User: The target is small ribosomal subunit protein uS7 from Leptospira.

Target sequence: MSRRRGKVEPRHIEGDPKYNDKVISKFINCLMVDGKKSVAESVFYDALEVIAKKTGQDPFAVFQEALENAKPQVEVKSRRVGGVTYQVPIEVRPERRLALGIRWLIKYSRGRNEKSMKNKLAAEFMEAQKGTGSAIKKKEDIRKMADANKAFSHYRW

Starting minibinder: MKLSEEEIEKILKEAEKALEEIIKALNKGDYDKVAEIILKAAKKGPILGLAVFIGVNTVAGRALSEDKYPPTYSSEDVKEGLKTIRKYLEEISR

Modelled complex:
């Protein structure tokens, strides 16, 4: 049996049962509560069905567009100046953008007022596809705050 | 550089005025106005400019990092920003 020298650390995530898509699998894993993966799967696929019925579009495409729109380029992190700590926008590493987009879509779906989680996710995805909704608003406000801070950075130095 | 207590209080009064205008701009989503206010403070002096910058990022940065959304800013946020600015000014004055 031959063995490669050096360490290989691929992150293996199987595609989801329906689309064989690794991004959907990551989304479902993040959606899961108390290890209940089959419940999270049902909620996700039900949300896609709501989207299809309401829009007549391919719900996988709607999800992909929603997620792409939600991926931030900037996030807020702690910085220290003169012994004080404050929160400031900084650039997000490319590999983290997917994780944040997923996290924000889920979080702001849960904060919605619709009757069930499937309807919350469906509504958030449809809004995010259009460039609206709380996940997109947060992404945009952080970017705008980063831009406002940039004006000061050029002046002060 | 050593700031007197009188100088610190003067900077805090100017920073408070700036932060009050900044929360109005933030509540309207007017980030261009936020940038203008920071720059005005910087033109009056580099310490005031940095103080206002720290204050606005304490206020807006915390709200934008938290899970509640959308944020609504109030005079309580100004007070929190001023607490952070005071700590900064006292630290650089030692």
């Amino acid at each position: 049996m031959s063995r490669r020298r050096g360490k290989v650390e691929p992150r293996h995530i199987e595609g989801d049962p329906k689309y064989n898509d690794k991004v959907i699998s990551k989304f479902i894993n993040c959606l899961m509560v108390d290890g209940k993966k089959s419940v999270a799967e049902s909620v996700f696929y039900d949300a896609l069905e709501v989207i299809a019925k309401k829009t007549g579009q391919d719900p996988f495409a709607v999800f992909q567009e929603a997620l792409e729109n939600a991926k931030p380029q900037v996030e807020v992190k702690s910085r220290r100046v003169g012994g004080v700590t404050y929160q400031v926008p900084i650039e997000v590493r490319p590999e983290r953008r997917l994780a944040l987009g997923i996290r924000w879509l889920i979080k702001y779906s849960r904060g919605r007022n619709e009757k069930s989680m499937k309807n919350k996710l469906a509504a958030e995805f449809m809004e995010a596809q259009k460039g609206t909704g709380s996940a997109i608003k947060k992404k945009e406000d952080i970017r705008k705050m980063a831009d406002a801070n940039k004006a000061f950075s050029h002046y002060r130095w | 550089m050593k700031l007197s207590e009188e100088e610190i209080e003067k900077i805090l009064k100017e920073a408070e005025k700036a932060l009050e205008e900044i929360i109005k701009a933030l509540n309207k989503g007017d980030y261009d106005k936020v940038a203008e206010i920071i720059l005005k403070a910087a033109k009056k002096g580099p310490i005031l400019g940095l103080a206002v910058f720290i204050g606005v990022n304490t206020v807006a940065g915390r709200a934008l990092s938290e899970d509640k959304y959308p944020p609504t800013y109030s005079s309580e946020d100004v007070k929190e920003g001023l607490k952070t600015i005071r700590k900064y000014l006292e630290e650089i004055s030692r």

All structures and outcomes here are computed predictions, with no binding measurements behind them.

If we introduce Y to F at position 31, F to Y at 53, N to V at 57 and D to E at 67, should we expect the binder to improve?

Advisor: No, expect a large decline, so the starting design remains the current lead. In it, binder Y31 lies against target D141, K144 and M145, and F53 against target Y86, N149 and F152. Binder N57 hydrogen-bonds to target N149, and D67 forms a salt bridge with target K107. Valine cannot make that hydrogen bond, but the mutant has no reliable pose, so the cause is uncertain.

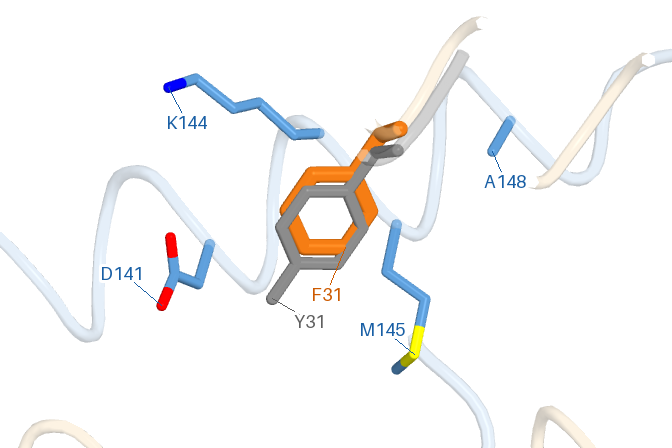
Y to F at binder position 31 near target D141, K144 and M145, with the old side chain gray, the new one orange and target residues blue. Only one of the repeated predictions is pictured each time, with dashes for its possible hydrogen bonds; the description keeps to bonds found in a majority of the models.

User: Do F to L at position 53 and Y to H at 88 weaken binding?

Advisor: Yes, it is predicted to be far weaker. In the current lead, F53 on helix 3 meets target Y86 and F152, while Y88 on helix 4 covers target G82 and V84. Both replacements are smaller and may cover less surface, though no dependable complex emerges to confirm this.

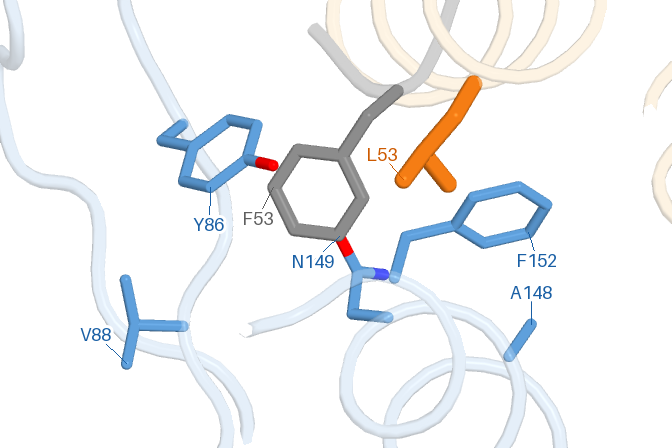
F to L at binder position 53, with target Y86, N149 and F152.

User: Classify A to L at position 42 with A to F at 60: affinity-enhancing, affinity-reducing or neutral?

Advisor: Affinity-enhancing in the predictions, and this mutant becomes the current lead. On helix 3, A60 only grazes target M145, whereas F60 rests against D141, I142 and M145. The ring plausibly fills space over a largely hydrophobic patch of target helix. On helix 2, L42 keeps alanine's contact with target F152 but loses the packing and backbone hydrogen bond with Y155. Position 60 looks the likelier source of the gain, although neither mutation is tested alone.

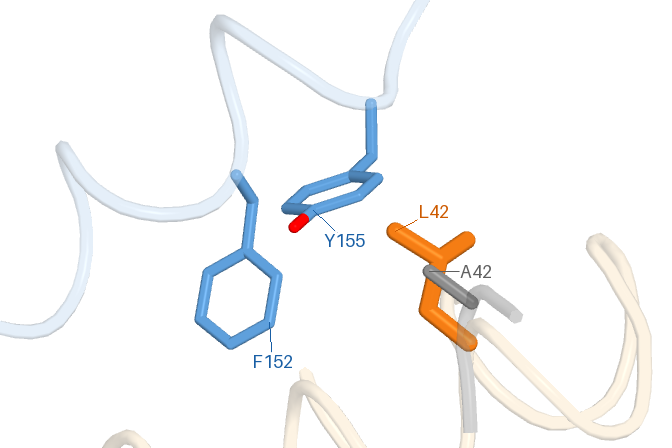
A to L at binder position 42, with target F152 and Y155.

User: Y to F at position 31, L to K at 42, F to A at 60 and E to K at 66: good idea or bad idea for binding?

Advisor: Bad idea; predicted binding drops sharply. Binder F31 keeps the tyrosine's contacts, and loop residue 66 still just brushes target K107 and Y108. However, K42 lets go of target F152, and A60 retains only M145. Lost hydrophobic packing is a reasonable explanation.

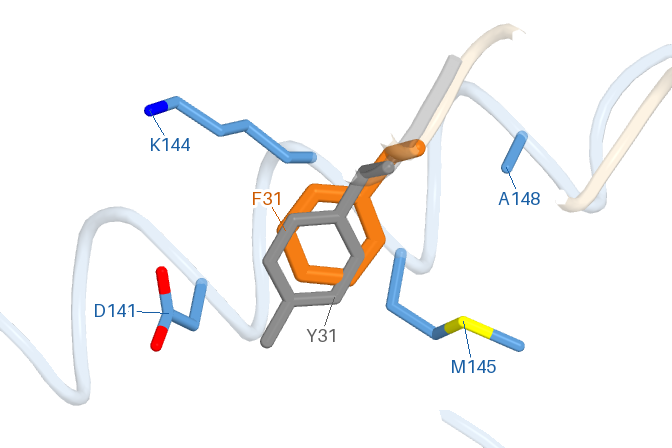
Y to F at binder position 31, with target D141, K144, M145 and A148.

User: With L to I at position 39 and F to A at 60, should we expect an improvement?

Advisor: No, expect a decline. On helix 2, I39 keeps target Y155 and adds A151, but A60 gives up D141 and I142 and scarcely reaches M145. That suggests the missing ring costs more than isoleucine supplies.

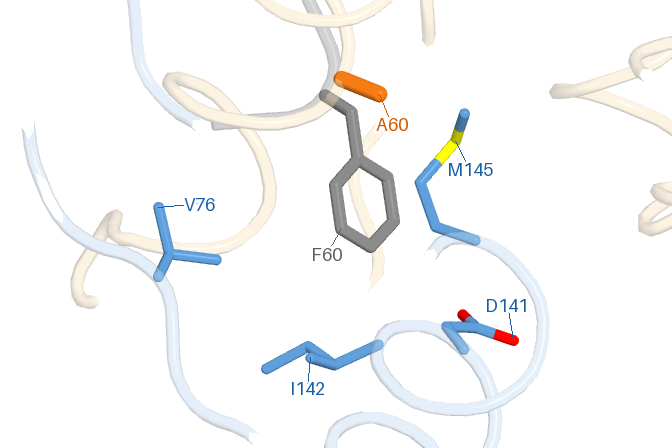
F to A at binder position 60, with target V76, D141, I142 and M145.

User: Do L to Y at position 64 and S to D at 65 make this a weaker binder?

Advisor: No, predicted binding is about the same, and the current lead stays. At the end of helix 3, Y64 keeps leucine's packing against target V76, K138 and I142 and adds W104. D65, replacing a loosely engaged serine, gains a salt bridge to target K138 and a backbone hydrogen bond with K107. The added contacts bring no clear benefit, perhaps because exposed charges already interact well with water.

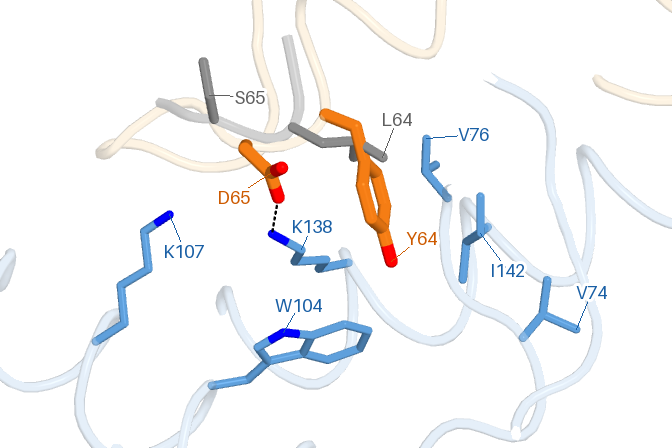
L to Y at binder position 64 and S to D at 65, with target V76, W104, K107, K138 and I142.

User: How would you classify L to V at position 39, K to F at 43, L to I at 64 and K to Y at 68?

Advisor: Strongly affinity-reducing, as modelled. In the current lead, L39 touches target Y155, K43 has no stable partner, and L64 sits against target V76, K138 and I142. Loop residue K68 touches target G111 and hydrogen-bonds to N113, which tyrosine may not reproduce. With the mutant's placement unresolved, no single mutation can be blamed.

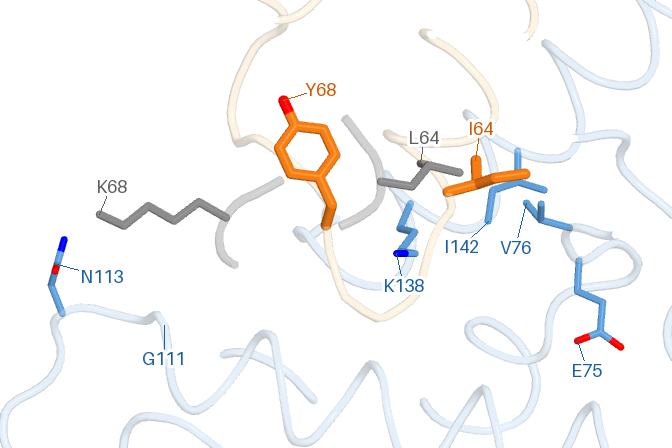
L to I at binder position 64 and K to Y at 68, with target V76, G111, N113, K138 and I142.

User: L to E at position 39 and D to E at 67: good or bad for binding?

Advisor: Bad; computed binding falls. E39 still touches target Y155, and residue 67 stays on the fringe of K107 and Y108. Elsewhere, binder V34 and V56 lose target M145, and A35 loses A148. A charge replacing leucine may unsettle this hydrophobic face.

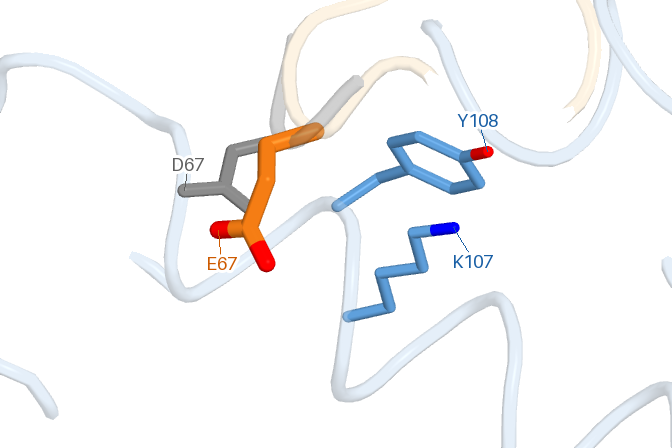
D to E at binder position 67, with target K107 and Y108.

User: If we introduce E to M at both positions 66 and 91, should the binder improve?

Advisor: No, expect it to get worse. M66 is as marginal to target K107 and Y108 as the glutamate, and M91 on helix 4 loses contact with target G82. These small changes explain little, though removing negative charge may be unhelpful against a target rich in lysine and arginine.

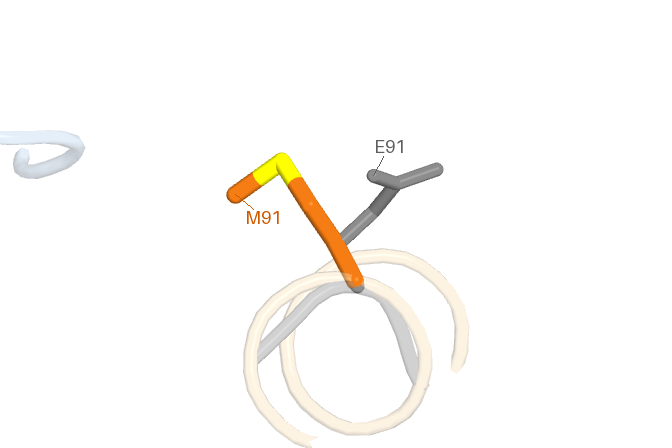
E to M at binder position 91, with the old binder laid onto the new pose and no target residue close enough to draw.

User: Do L to F at position 42 and G to A at 61 weaken the binder?

Advisor: Yes, the prediction is much weaker binding. F42 extends beyond target F152 to Y155 and W157, and A61, like glycine, only skims Q87. Meanwhile, binder K87 and E91 lose target V84 and G82, and V34 loses M145. Added bulk at either position may shift the binder, sacrificing distant contacts.

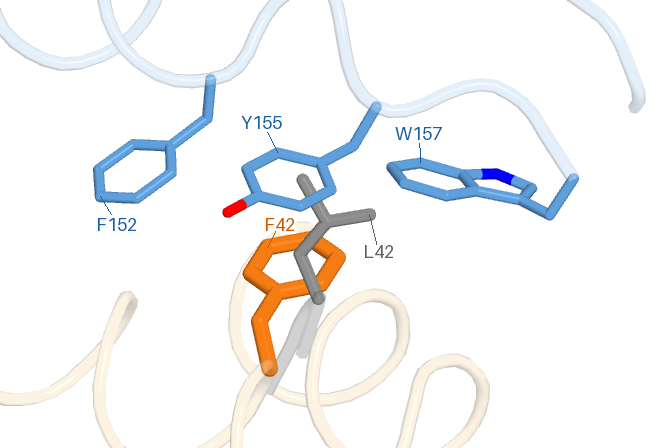
L to F at binder position 42, with target F152, Y155 and W157.

User: Is F to A at position 60 with G to S at 61 enhancing, reducing or neutral for affinity?

Advisor: Predicted to be strongly reducing, with no trustworthy pose. The mutations remove the ring covering target D141, I142 and M145 and add a side chain near target Q87. Either could contribute, and both echo earlier declines.

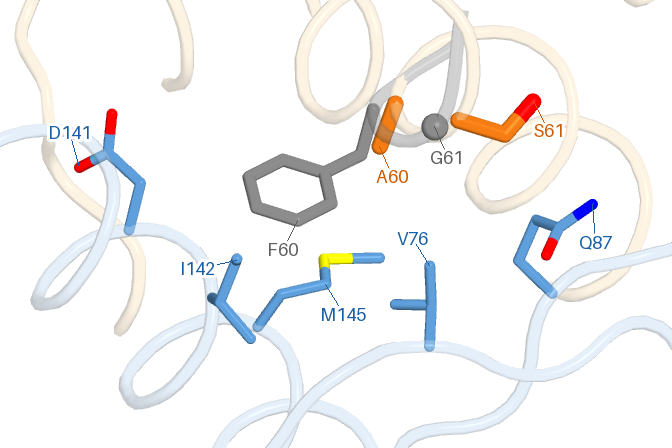
F to A at binder position 60 and G to S at 61, with target V76, Q87, D141, I142 and M145.

User: K to M at position 43 and E to D at 66: good idea or bad?

Advisor: Neither, really. Predicted binding holds steady, and the current lead is kept. Binder residue 43 has no lasting target contact as lysine or methionine. D66 gains a backbone hydrogen bond with target K107 and preserves the negative charge, so this seems a mild change at the rim.

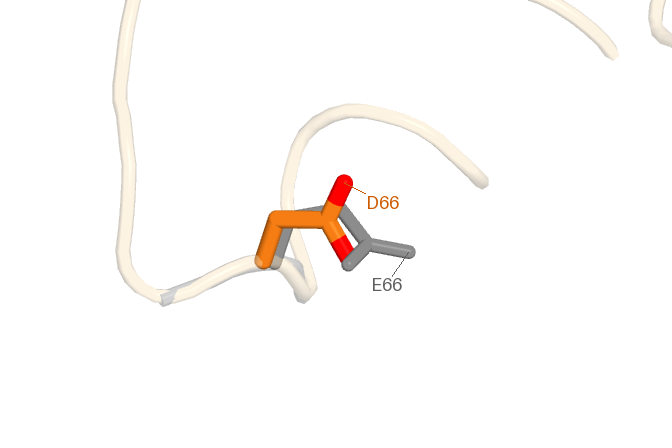
E to D at binder position 66, with no target residue close enough to draw.

User: Should we expect improvement from L to G at position 26, F to L at 60, D to E at 67 and Y to F at 69?

Advisor: No, expect a steep decline. L26 and D67 make only glancing target contacts, but glycine could destabilize helix 1. Leucine offers less surface than F60, and F69 lacks the hydroxyl with which binder Y69 can hydrogen-bond to target D141. These remain possibilities, since the mutant cannot be placed with confidence.

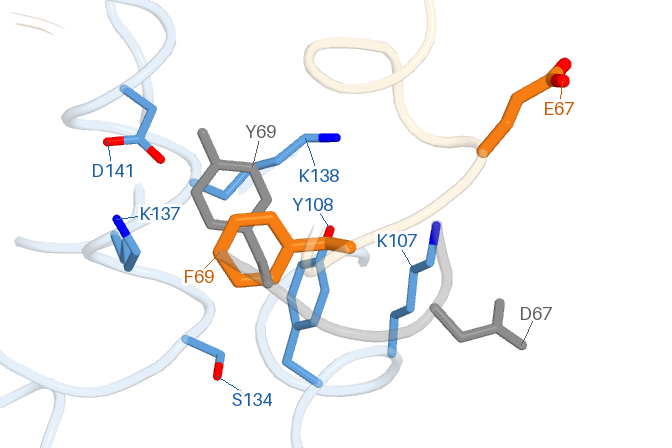
Y to F at binder position 69 and D to E at 67, with target K107, Y108, K137, K138 and D141.

User: Do Y to F at position 31, V to Q at 56, N to H at 57 and L to I at 64 give a weaker binder?

Advisor: No, a stronger one is predicted, and it becomes the current lead. H57 keeps asparagine's hydrogen bond to target N149 and adds packing against strand residues Y86, Q87 and V88, as suits a polar ring. F31 retains target D141, K144 and M145, and Q56 retains M145. I64 still meets target V76 and I142, with backbone hydrogen bonds now to Y108 and K138 instead of K107.

Histidine is an appealing explanation, but it is not isolated. The mutations at 31 and 64 also occur in much poorer mutants, so a combination's failure need not condemn each member.

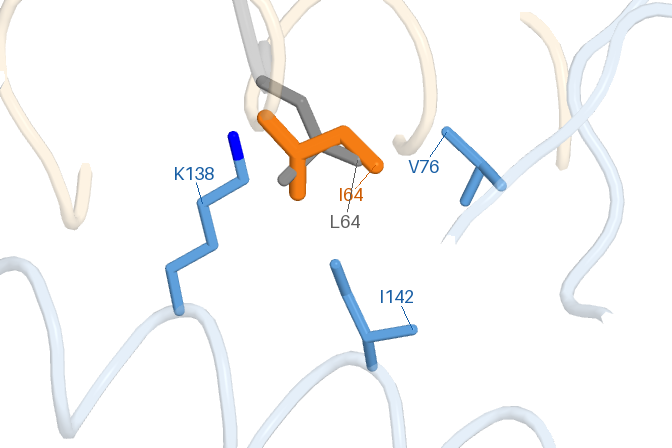
L to I at binder position 64, with target V76, K138 and I142.

User: Classify A to M at position 35, I to M at 64, Y to D at 69 and K to N at 87.

Advisor: Strongly affinity-reducing in the predictions, without a reliable complex to show why. In the current lead, A35 fits against target A148 and F152, where methionine might be crowded. I64 touches target V76 and I142, and K87 touches target V84. Replacing Y69 removes a ring lying against target Y108, K137 and K138 and could put a negative charge beside D141.

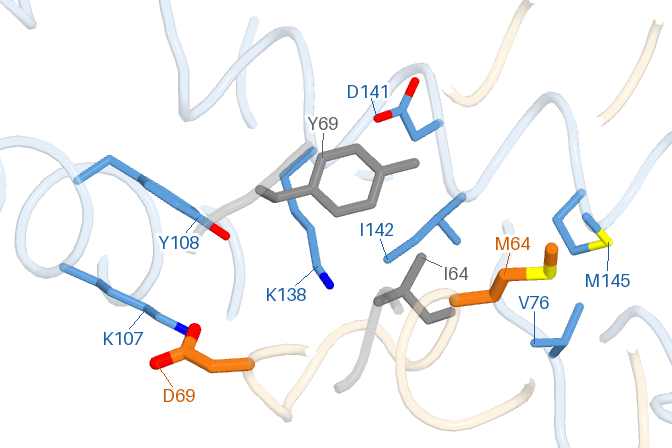
I to M at binder position 64 and Y to D at 69, with target V76, Y108, K138, D141 and I142.

User: Which design is best overall, and what does this target want?

Advisor: The best carries F31, L42, Q56, H57, F60 and I64. It is predicted to bind far better than the start, with a confidently modelled interface.

Final sequence: MKLSEEEIEKILKEAEKALEEIIKALNKGDFDKVAEIILKALKKGPILGLAVFIGQHTVFGRAISEDKYPPTYSSEDVKEGLKTIRKYLEEISR

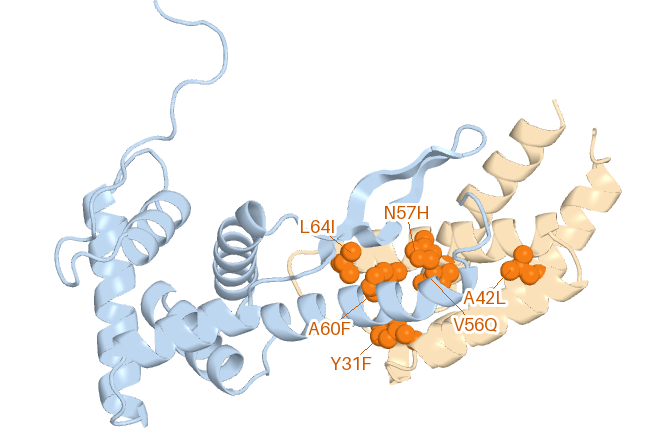
The final complex, with the target pale blue, the binder pale orange and side chains that differ from the start as orange spheres.

The predictions favor broad hydrophobic coverage with a few well-placed polar groups. Aromatic rings at binder positions 31 and 60 cover the target helix around M145. Small A35, aliphatic I38, L39 and L42, and aromatic F53 surround target F152, with several also reaching W157. Position 57 suits a polar ring that bonds to target N149 while lying on the neighboring strand. A hydrophobic residue at 64 meets target V76 and I142, Y69 pairs packing with a hydrogen bond to D141, and I54 and Y88 cover target V84.

The predictions argue against shrinking F60, putting charges at 39 or 42, enlarging G61, or replacing F53 or Y69, though all that evidence comes from combined mutations. Extra polar contacts at 65 or 66 bring no evident gain in predicted binding.